The target is the FAM161 homolog famh-136 from Rhabditida.

Target sequence: MSNSTMEATQMKVKLAVDEMIDDLDKTYLRDMQKSMFQCSARCCDNKKTTRDAVENCVESCNDGMKKAQGYLEKELGGLQDQLSRCAMTCYDKLVQQFGPDVNKYSESQKLSFNEKLDSCVSVCADDHIKLIPAIKKRFAKNT

Starting nanobody, numbered sequentially along the chain: EVQLVESGGGVVQPGGSLRLSCVASRIEISRQIMAWYRQTPGNQRDWLATIYPGGSTEYADSVKGRFTVSRDNAKNTVYLQMNSLRPEDTALYYCRDKFGFYWGQGTLVTVSS

Folding the sequences together gives this model.
Amino acid sequence: MSNSTMEATQMKVKLAVDEMIDDLDKTYLRDMQKSMFQCSARCCDNKKTTRDAVENCVESCNDGMKKAQGYLEKELGGLQDQLSRCAMTCYDKLVQQFGPDVNKYSESQKLSFNEKLDSCVSVCADDHIKLIPAIKKRFAKNT
Amino acid sequence: EVQLVESGGGVVQPGGSLRLSCVASRIEISRQIMAWYRQTPGNQRDWLATIYPGGSTEYADSVKGRFTVSRDNAKNTVYLQMNSLRPEDTALYYCRDKFGFYWGQGTLVTVSS
Repeated sequence: MSNSTMEATQMKVKLAVDEMIDDLDKTYLRDMQKSMFQCSARCCDNKKTTRDAVENCVESCNDGMKKAQGYLEKELGGLQDQLSRCAMTCYDKLVQQFGPDVNKYSESQKLSFNEKLDSCVSVCADDHIKLIPAIKKRFAKNT
Repeated sequence: EVQLVESGGGVVQPGGSLRLSCVASRIEISRQIMAWYRQTPGNQRDWLATIYPGGSTEYADSVKGRFTVSRDNAKNTVYLQMNSLRPEDTALYYCRDKFGFYWGQGTLVTVSS
């Protein structure tokens, strides 16, 4: 399968991101979830308030978790966007090197082109994995 | 956040055709290398087709001549036209930018008589 190196690169990034998410869960999100449930339980303590008041109280308890999850989604989207741009720069440089008519490449050129693309994208992946500590720090500051 | 939503799957008889759609949000597919994959239970996802900026395409041998990848940049949508479908094409089908690392829900294609 000609895509096995690219698939390994994609898995490397996915595993690194999953590890970051698990760490953020254990460090921050799980405590926020516990606090959200405790807040919601307190909403139910006063039986003199209306049902609508309780529902609004519970909804407001969720605001912190919603903001934290939204922030994480924004950071992950940005990371994926940056990696894709790096990979596309690899592609564009190789097209400059091999020529603009990709359809006319020989079999030897196609093999060489794809090998170099996979190598360049692997470097992109390594560079972007190095951004994970900064993402974790920004998450901590903004939640 | 980047999201890719696959659709167009269903049940079809052998020899039939389906067109799958993949709608992207928050990314501009005209500048991306986009690909289709499929997965059967208990197996790894198999690459099927790639479409490059400028329109060049690549296909796995198993689908060459039967499947066609295309895109509509105005709708930010990638398509997979599947013709001459066989029972072995039964799978969950995914699209993704080739360098992404998250999968969507996919769209199920079942080919049976």

All structures and binding effects here are model predictions, so experiments might show something different.

## Design 1: positions 52, 54, 98 and 99

The edits are Tyr52Leu and Gly54His in CDR2, with Lys98Arg and Phe99Tyr in CDR3. This variant is predicted to bind the target better than the starting nanobody, and it becomes the baseline.

Leu52 keeps the packing on target Tyr91 and adds Phe113. Gly54 had no stable contact, whereas His54 hydrogen-bonds to target Tyr91 and packs against it and Val102. Arg98 retains the backbone hydrogen bond to target Gln10, packs on Met6 and forms a salt bridge with Asp118. Tyr99 still rests on target Met6, Ala87 and Val121, while its hydroxyl gives it a partner in Asp118.

The pose also shifts, letting binder Tyr37 and Glu58 hydrogen-bond to target Gln10 and Asn114, respectively. No single edit can take the credit.

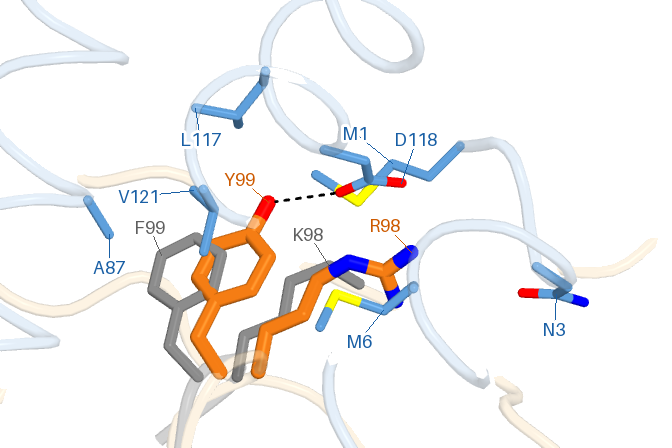
Phe99Tyr and Lys98Arg near target Met6, Asp118 and Val121, with old side chains gray, new ones orange and target residues blue. Dashes in these pictures mark polar contacts in a single prediction; the text follows the consensus of the predictions, so the two can differ.

## Design 2: position 98

What Arg98Tyr does to predicted binding is weaken it sharply. No reliable pose emerges. Tyrosine cannot reproduce arginine's salt bridge to target Asp118, which suggests that a flexible, positive side chain suits this spot better than a neutral ring.

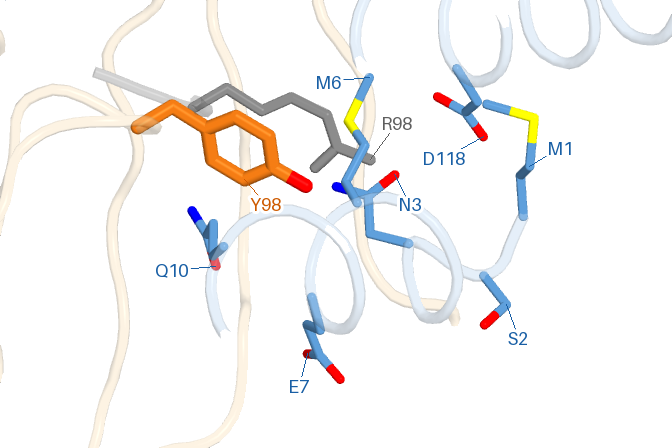
Arg98Tyr with target Met6, Gln10 and Asp118.

## Design 3: positions 31, 33, 98 and 100

Arg31Gly and Ile33Pro in CDR1 come with Arg98His and Gly100Lys in CDR3. The thing to know about this set is that it greatly weakens the predicted interaction.

Again the complex cannot be placed with confidence. The edits replace Ile33, which packs on target Leu117, and Arg98, which pairs with Asp118, while Arg31 and Gly100 only graze the target. Removing a glycine and adding a proline may also distort the loops, but the causes cannot be separated.

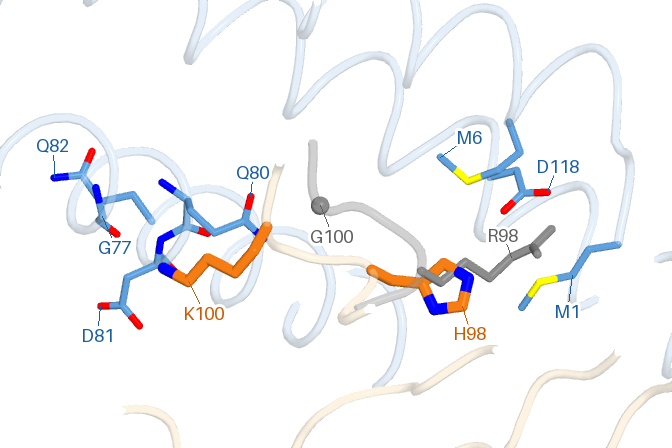
Arg98His and Gly100Lys, laid onto the baseline's pose, near target Met6, Gln80, Asp81 and Asp118.

## Design 4: position 29

For this binder, Ile29Leu helps predicted binding, and the edit is carried forward. Neither side chain makes lasting contact with the target, so contacts do not explain the gain. An effect on the shape of CDR1 is possible.

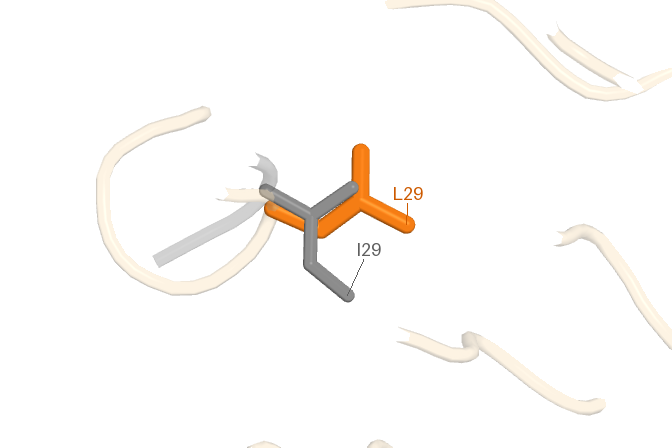
Ile29Leu, with no target residue close enough to be drawn.

## Design 5: position 32

Bottom line on Gln32Leu: poorer predicted binding. Glutamine's amide can hydrogen-bond to target Ser84, whereas leucine merely brushes Ser84 and Met88. Binder Arg31, Phe101 and Tyr102 also lose some packing. This CDR1 position seems to need a polar group.

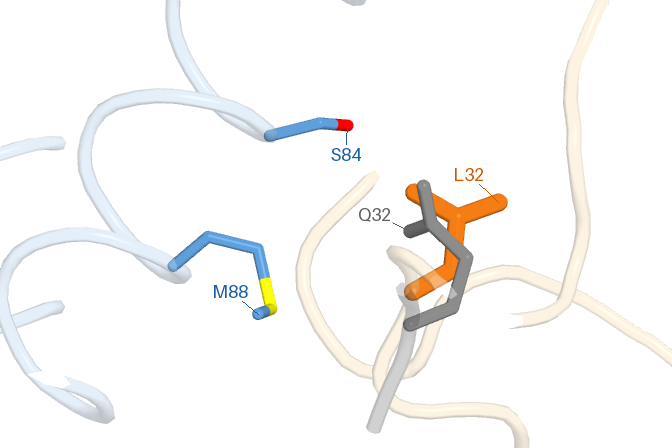
Gln32Leu beside target Ser84 and Met88.

## Design 6: position 100

Regarding the target, the Gly100Leu variant is predicted to be a much worse binder than the baseline. It yields no trustworthy pose, although Gly100 makes only glancing contact with target Gln10. Perhaps there is no room for leucine, or CDR3 needs a backbone bend that glycine adopts easily.

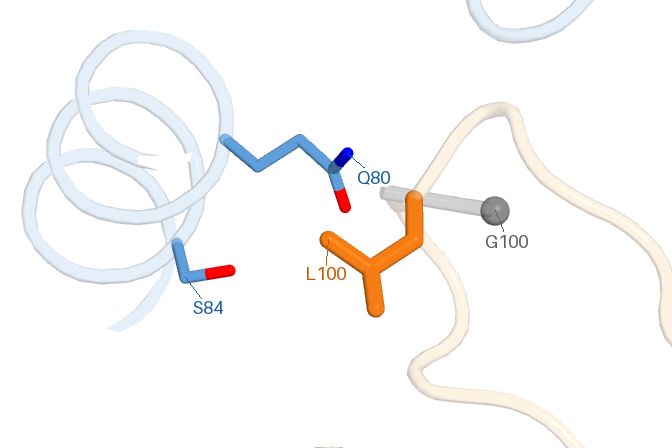
Gly100Leu near target Gln80 and Ser84.

## Design 7: position 32

What Gln32Val does to modelled binding is weaken it. Valine is short and nonpolar, so the hydrogen bond to target Ser84 gives way to a faint touch. As with leucine, the missing polar group is the likely cause.

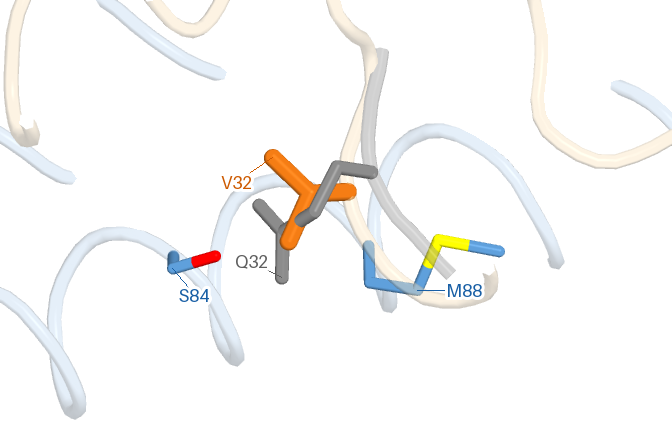
Gln32Val beside target Ser84 and Met88.

## Design 8: position 53

The thing to know about Pro53Tyr is that it severely weakens the computed interaction. Tyrosine keeps proline's packing on target Met88 and Tyr91 and even adds a hydrogen bond to the Met88 backbone. Meanwhile, binder Trp47 loses target Met6. These contacts hardly account for so large a drop, so proline's restraint on the CDR2 backbone may be what matters.

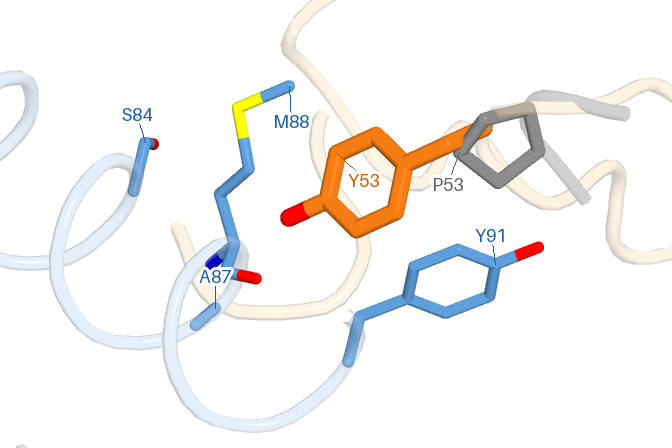
Pro53Tyr with target Met88 and Tyr91.

## Design 9: position 96

For this binder, Arg96Lys hinders predicted binding. Both of these CDR3 side chains are positive, and both only skim target Gln10. Elsewhere, binder Asp97 gains a hydrogen bond to target Ser84 and Ile33 gains packing on Met88, while Arg31, Tyr99 and Phe101 each lose some packing. This reshuffling offers no clear explanation.

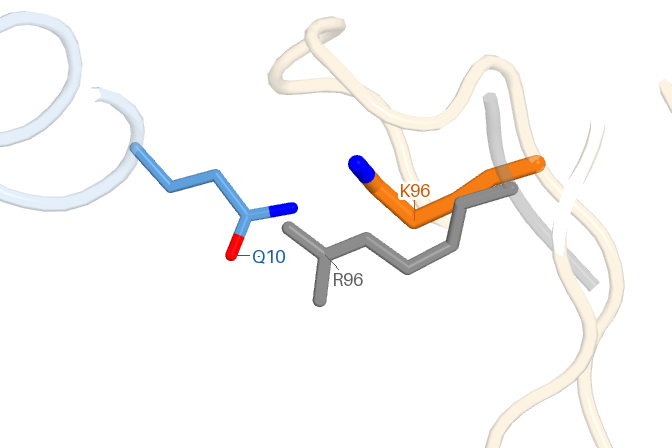
Arg96Lys near target Gln10.

## Design 10: positions 31, 56, 58 and 96

Bottom line on Arg31Leu, Ser56Glu, Glu58Asp and Arg96Lys together: much poorer predicted binding.

Leu31 gives up arginine's salt bridge to target Asp92 and most of its packing on Met88. Asp58, shorter than glutamate, loses the hydrogen bond to target Asn114. Glu56 packs on target Val102, which serine only grazed, and Lys96 remains marginal. The lost polar bonds are plausible causes, but Arg96Lys is already unfavorable alone and the other edits are not isolated.

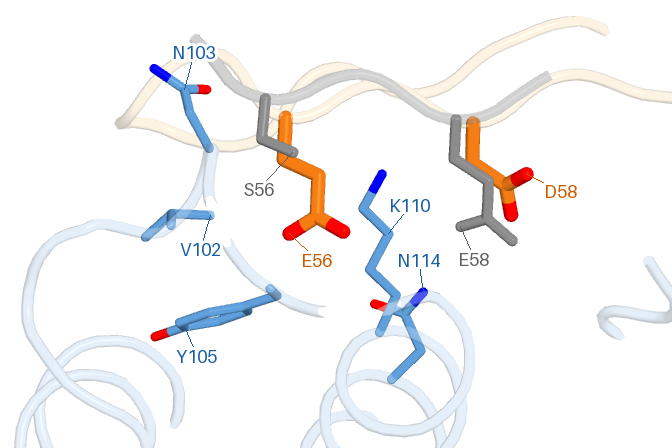
Ser56Glu and Glu58Asp near target Val102, Lys110 and Asn114.

## Design 11: position 96

Regarding the target, the Arg96Gly variant is predicted to be a far better binder than the baseline, which it now replaces.

The light contact with target Gln10 disappears, as does a hydrogen bond from binder Tyr102 to target Asp81, so contacts do not explain the improvement. Since glycine outperforms both arginine and lysine, a long, positive side chain here may crowd or strain CDR3.

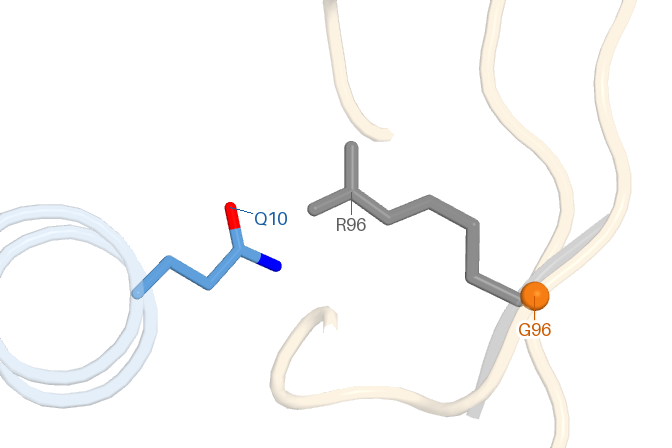
Arg96Gly near target Gln10.

## Design 12: positions 52, 54, 96 and 99

Leu52Tyr, His54Gly, Gly96Arg and Tyr99Phe all restore starting residues. What they do to predicted binding is weaken it drastically.

Tyr52 trades target Phe113 for Tyr91 and Val102, and Gly54 loses all of histidine's contacts. Phe99 still packs well but has no hydroxyl for target Asp118, while Arg96 again skims Gln10. The pose shifts, and binder Arg31 loses its salt bridge to target Asp92 as Arg26 gains one to Asp81. Given Design 11, restoring Arg96 probably contributes, but the other edits' shares are unknown.

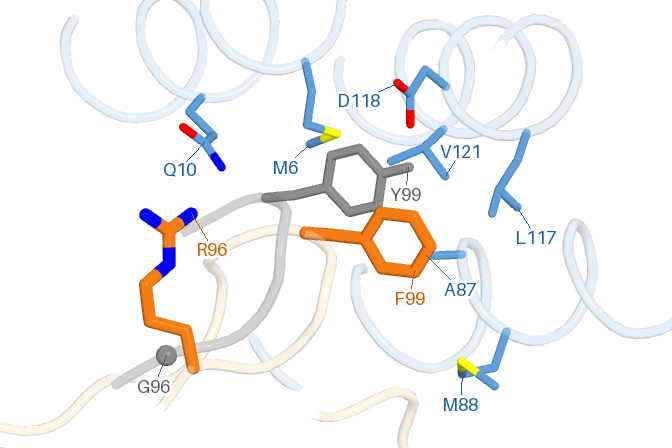
Tyr99Phe and Gly96Arg with target Met6, Gln10, Asp118 and Val121.

## Design 13: position 56

The thing to know about Ser56Gly is that it leaves the predicted interaction about the same, so the baseline keeps serine. A faint touch on target Lys110 becomes a faint touch on Asn103. This CDR2 side chain apparently contributes little.

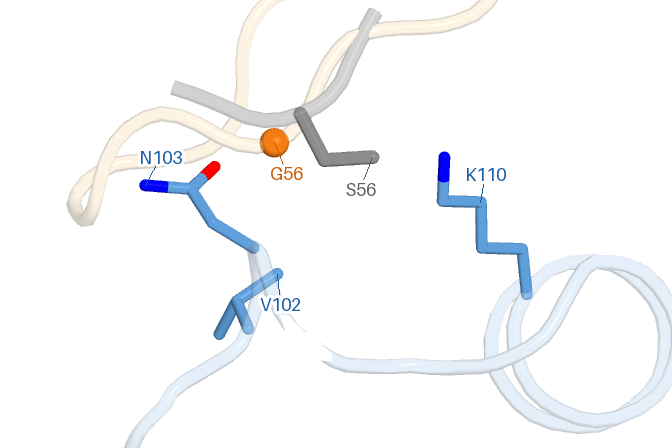
Ser56Gly near target Val102, Asn103 and Lys110.

## Design 14: position 99

For this binder, Tyr99Asp strongly hinders predicted binding. Tyrosine packs on target Met6, Asp118 and Val121 and hydrogen-bonds to Asp118, whereas aspartate keeps only Val121. Binder Ile33, Leu52 and Pro53 lose contacts too. A small negative group probably suits neither the hydrophobic patch nor the neighboring acid.

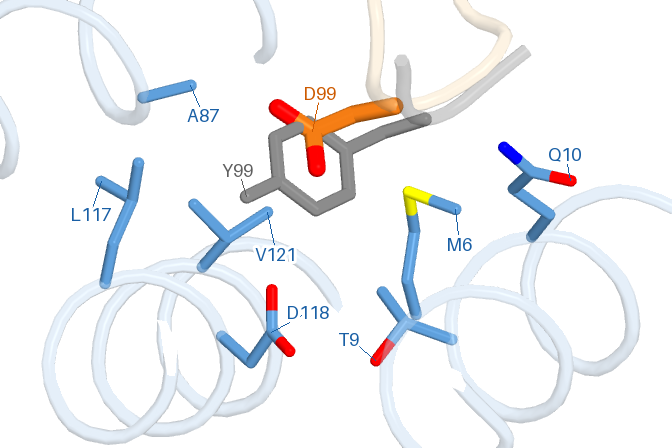
Tyr99Asp among target Met6, Asp118 and Val121.

## Design 15: position 53

Bottom line on Pro53Ala: far poorer predicted binding. Alanine still packs on target Met88 and Tyr91, though neighboring binder Leu52 loses target Phe113. Both a larger and a smaller replacement fare badly while keeping the local packing, which suggests that proline's ring sets the loop's shape.

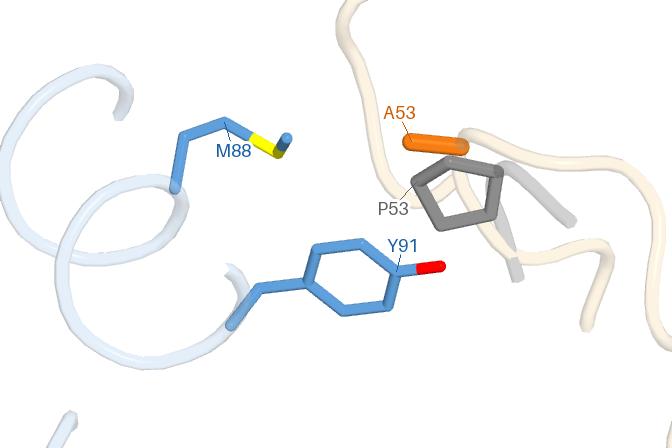
Pro53Ala with target Met88 and Tyr91.

## Design 16: position 32

Regarding the target, the Gln32Trp variant is expected to bind worse than the baseline. The bulky ring loses the hydrogen bond to target Ser84 and only grazes Met88. Binder Tyr102 exchanges packing on target Ser84 for hydrogen bonds to Asp81, apparently without compensating. Every replacement tried at position 32 loses the same bond, whatever its size.

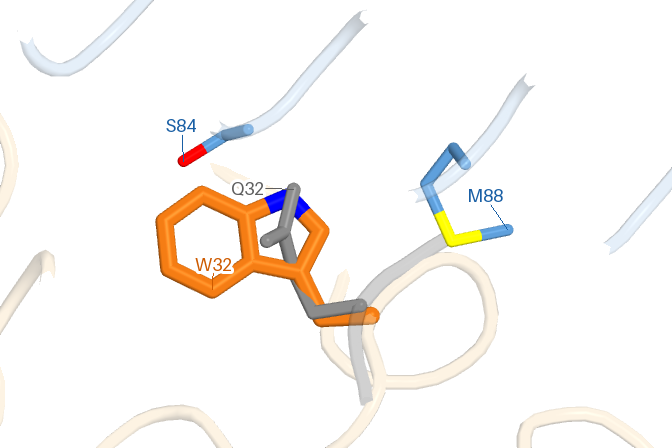
Gln32Trp beside target Ser84 and Met88.

## The resulting nanobody

Design 11 is the best overall, carrying Ile29Leu, Tyr52Leu, Gly54His, Arg96Gly, Lys98Arg and Phe99Tyr. It is predicted to bind far better than the starting nanobody, with a confidently modelled interface.

Final sequence: EVQLVESGGGVVQPGGSLRLSCVASRIELSRQIMAWYRQTPGNQRDWLATILPHGSTEYADSVKGRFTVSRDNAKNTVYLQMNSLRPEDTALYYCGDRYGFYWGQGTLVTVSS

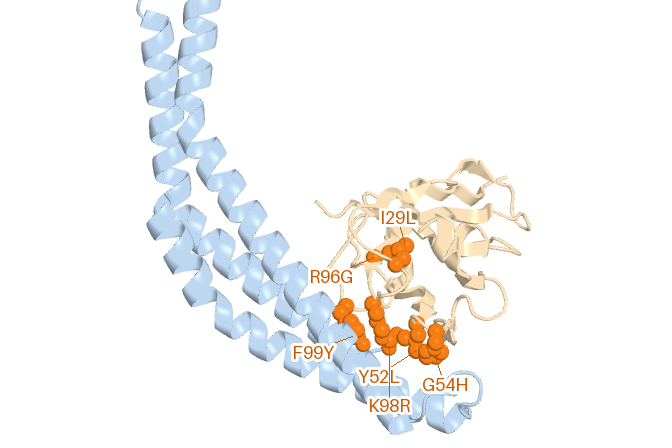
The whole final complex, with the target pale blue, the binder pale orange and side chains that differ from the start as orange spheres.

The predictions favor a binder that covers the target's mostly helical, hydrophobic surface and pairs with the polar groups around it. In CDR3, that means a positive Arg98 and an aromatic, hydrogen-bonding Tyr99 at target Met6 and Asp118, with Tyr99 and Phe101 on Val121. In CDR2, it means a rigid Pro53 on target Met88 and Tyr91, flanked by nonpolar Leu52 on Phe113 and His54 bonding to Tyr91. In CDR1, it means a polar Gln32 for target Ser84.

Binder Arg31, Ile33 and Glu58 add contacts with target Asp92, Leu117 and Asn114, respectively, though none is tested alone. Framework Tyr37 and Trp47 reach target Gln10 and Met6.

Positions with little or no contact matter too: the predictions favor leucine at binder position 29 and glycine at 96 and 100. They disfavor hydrophobic replacements at 32, loss of proline at 53, long positive side chains at 96, tyrosine at 98 and aspartate at 99.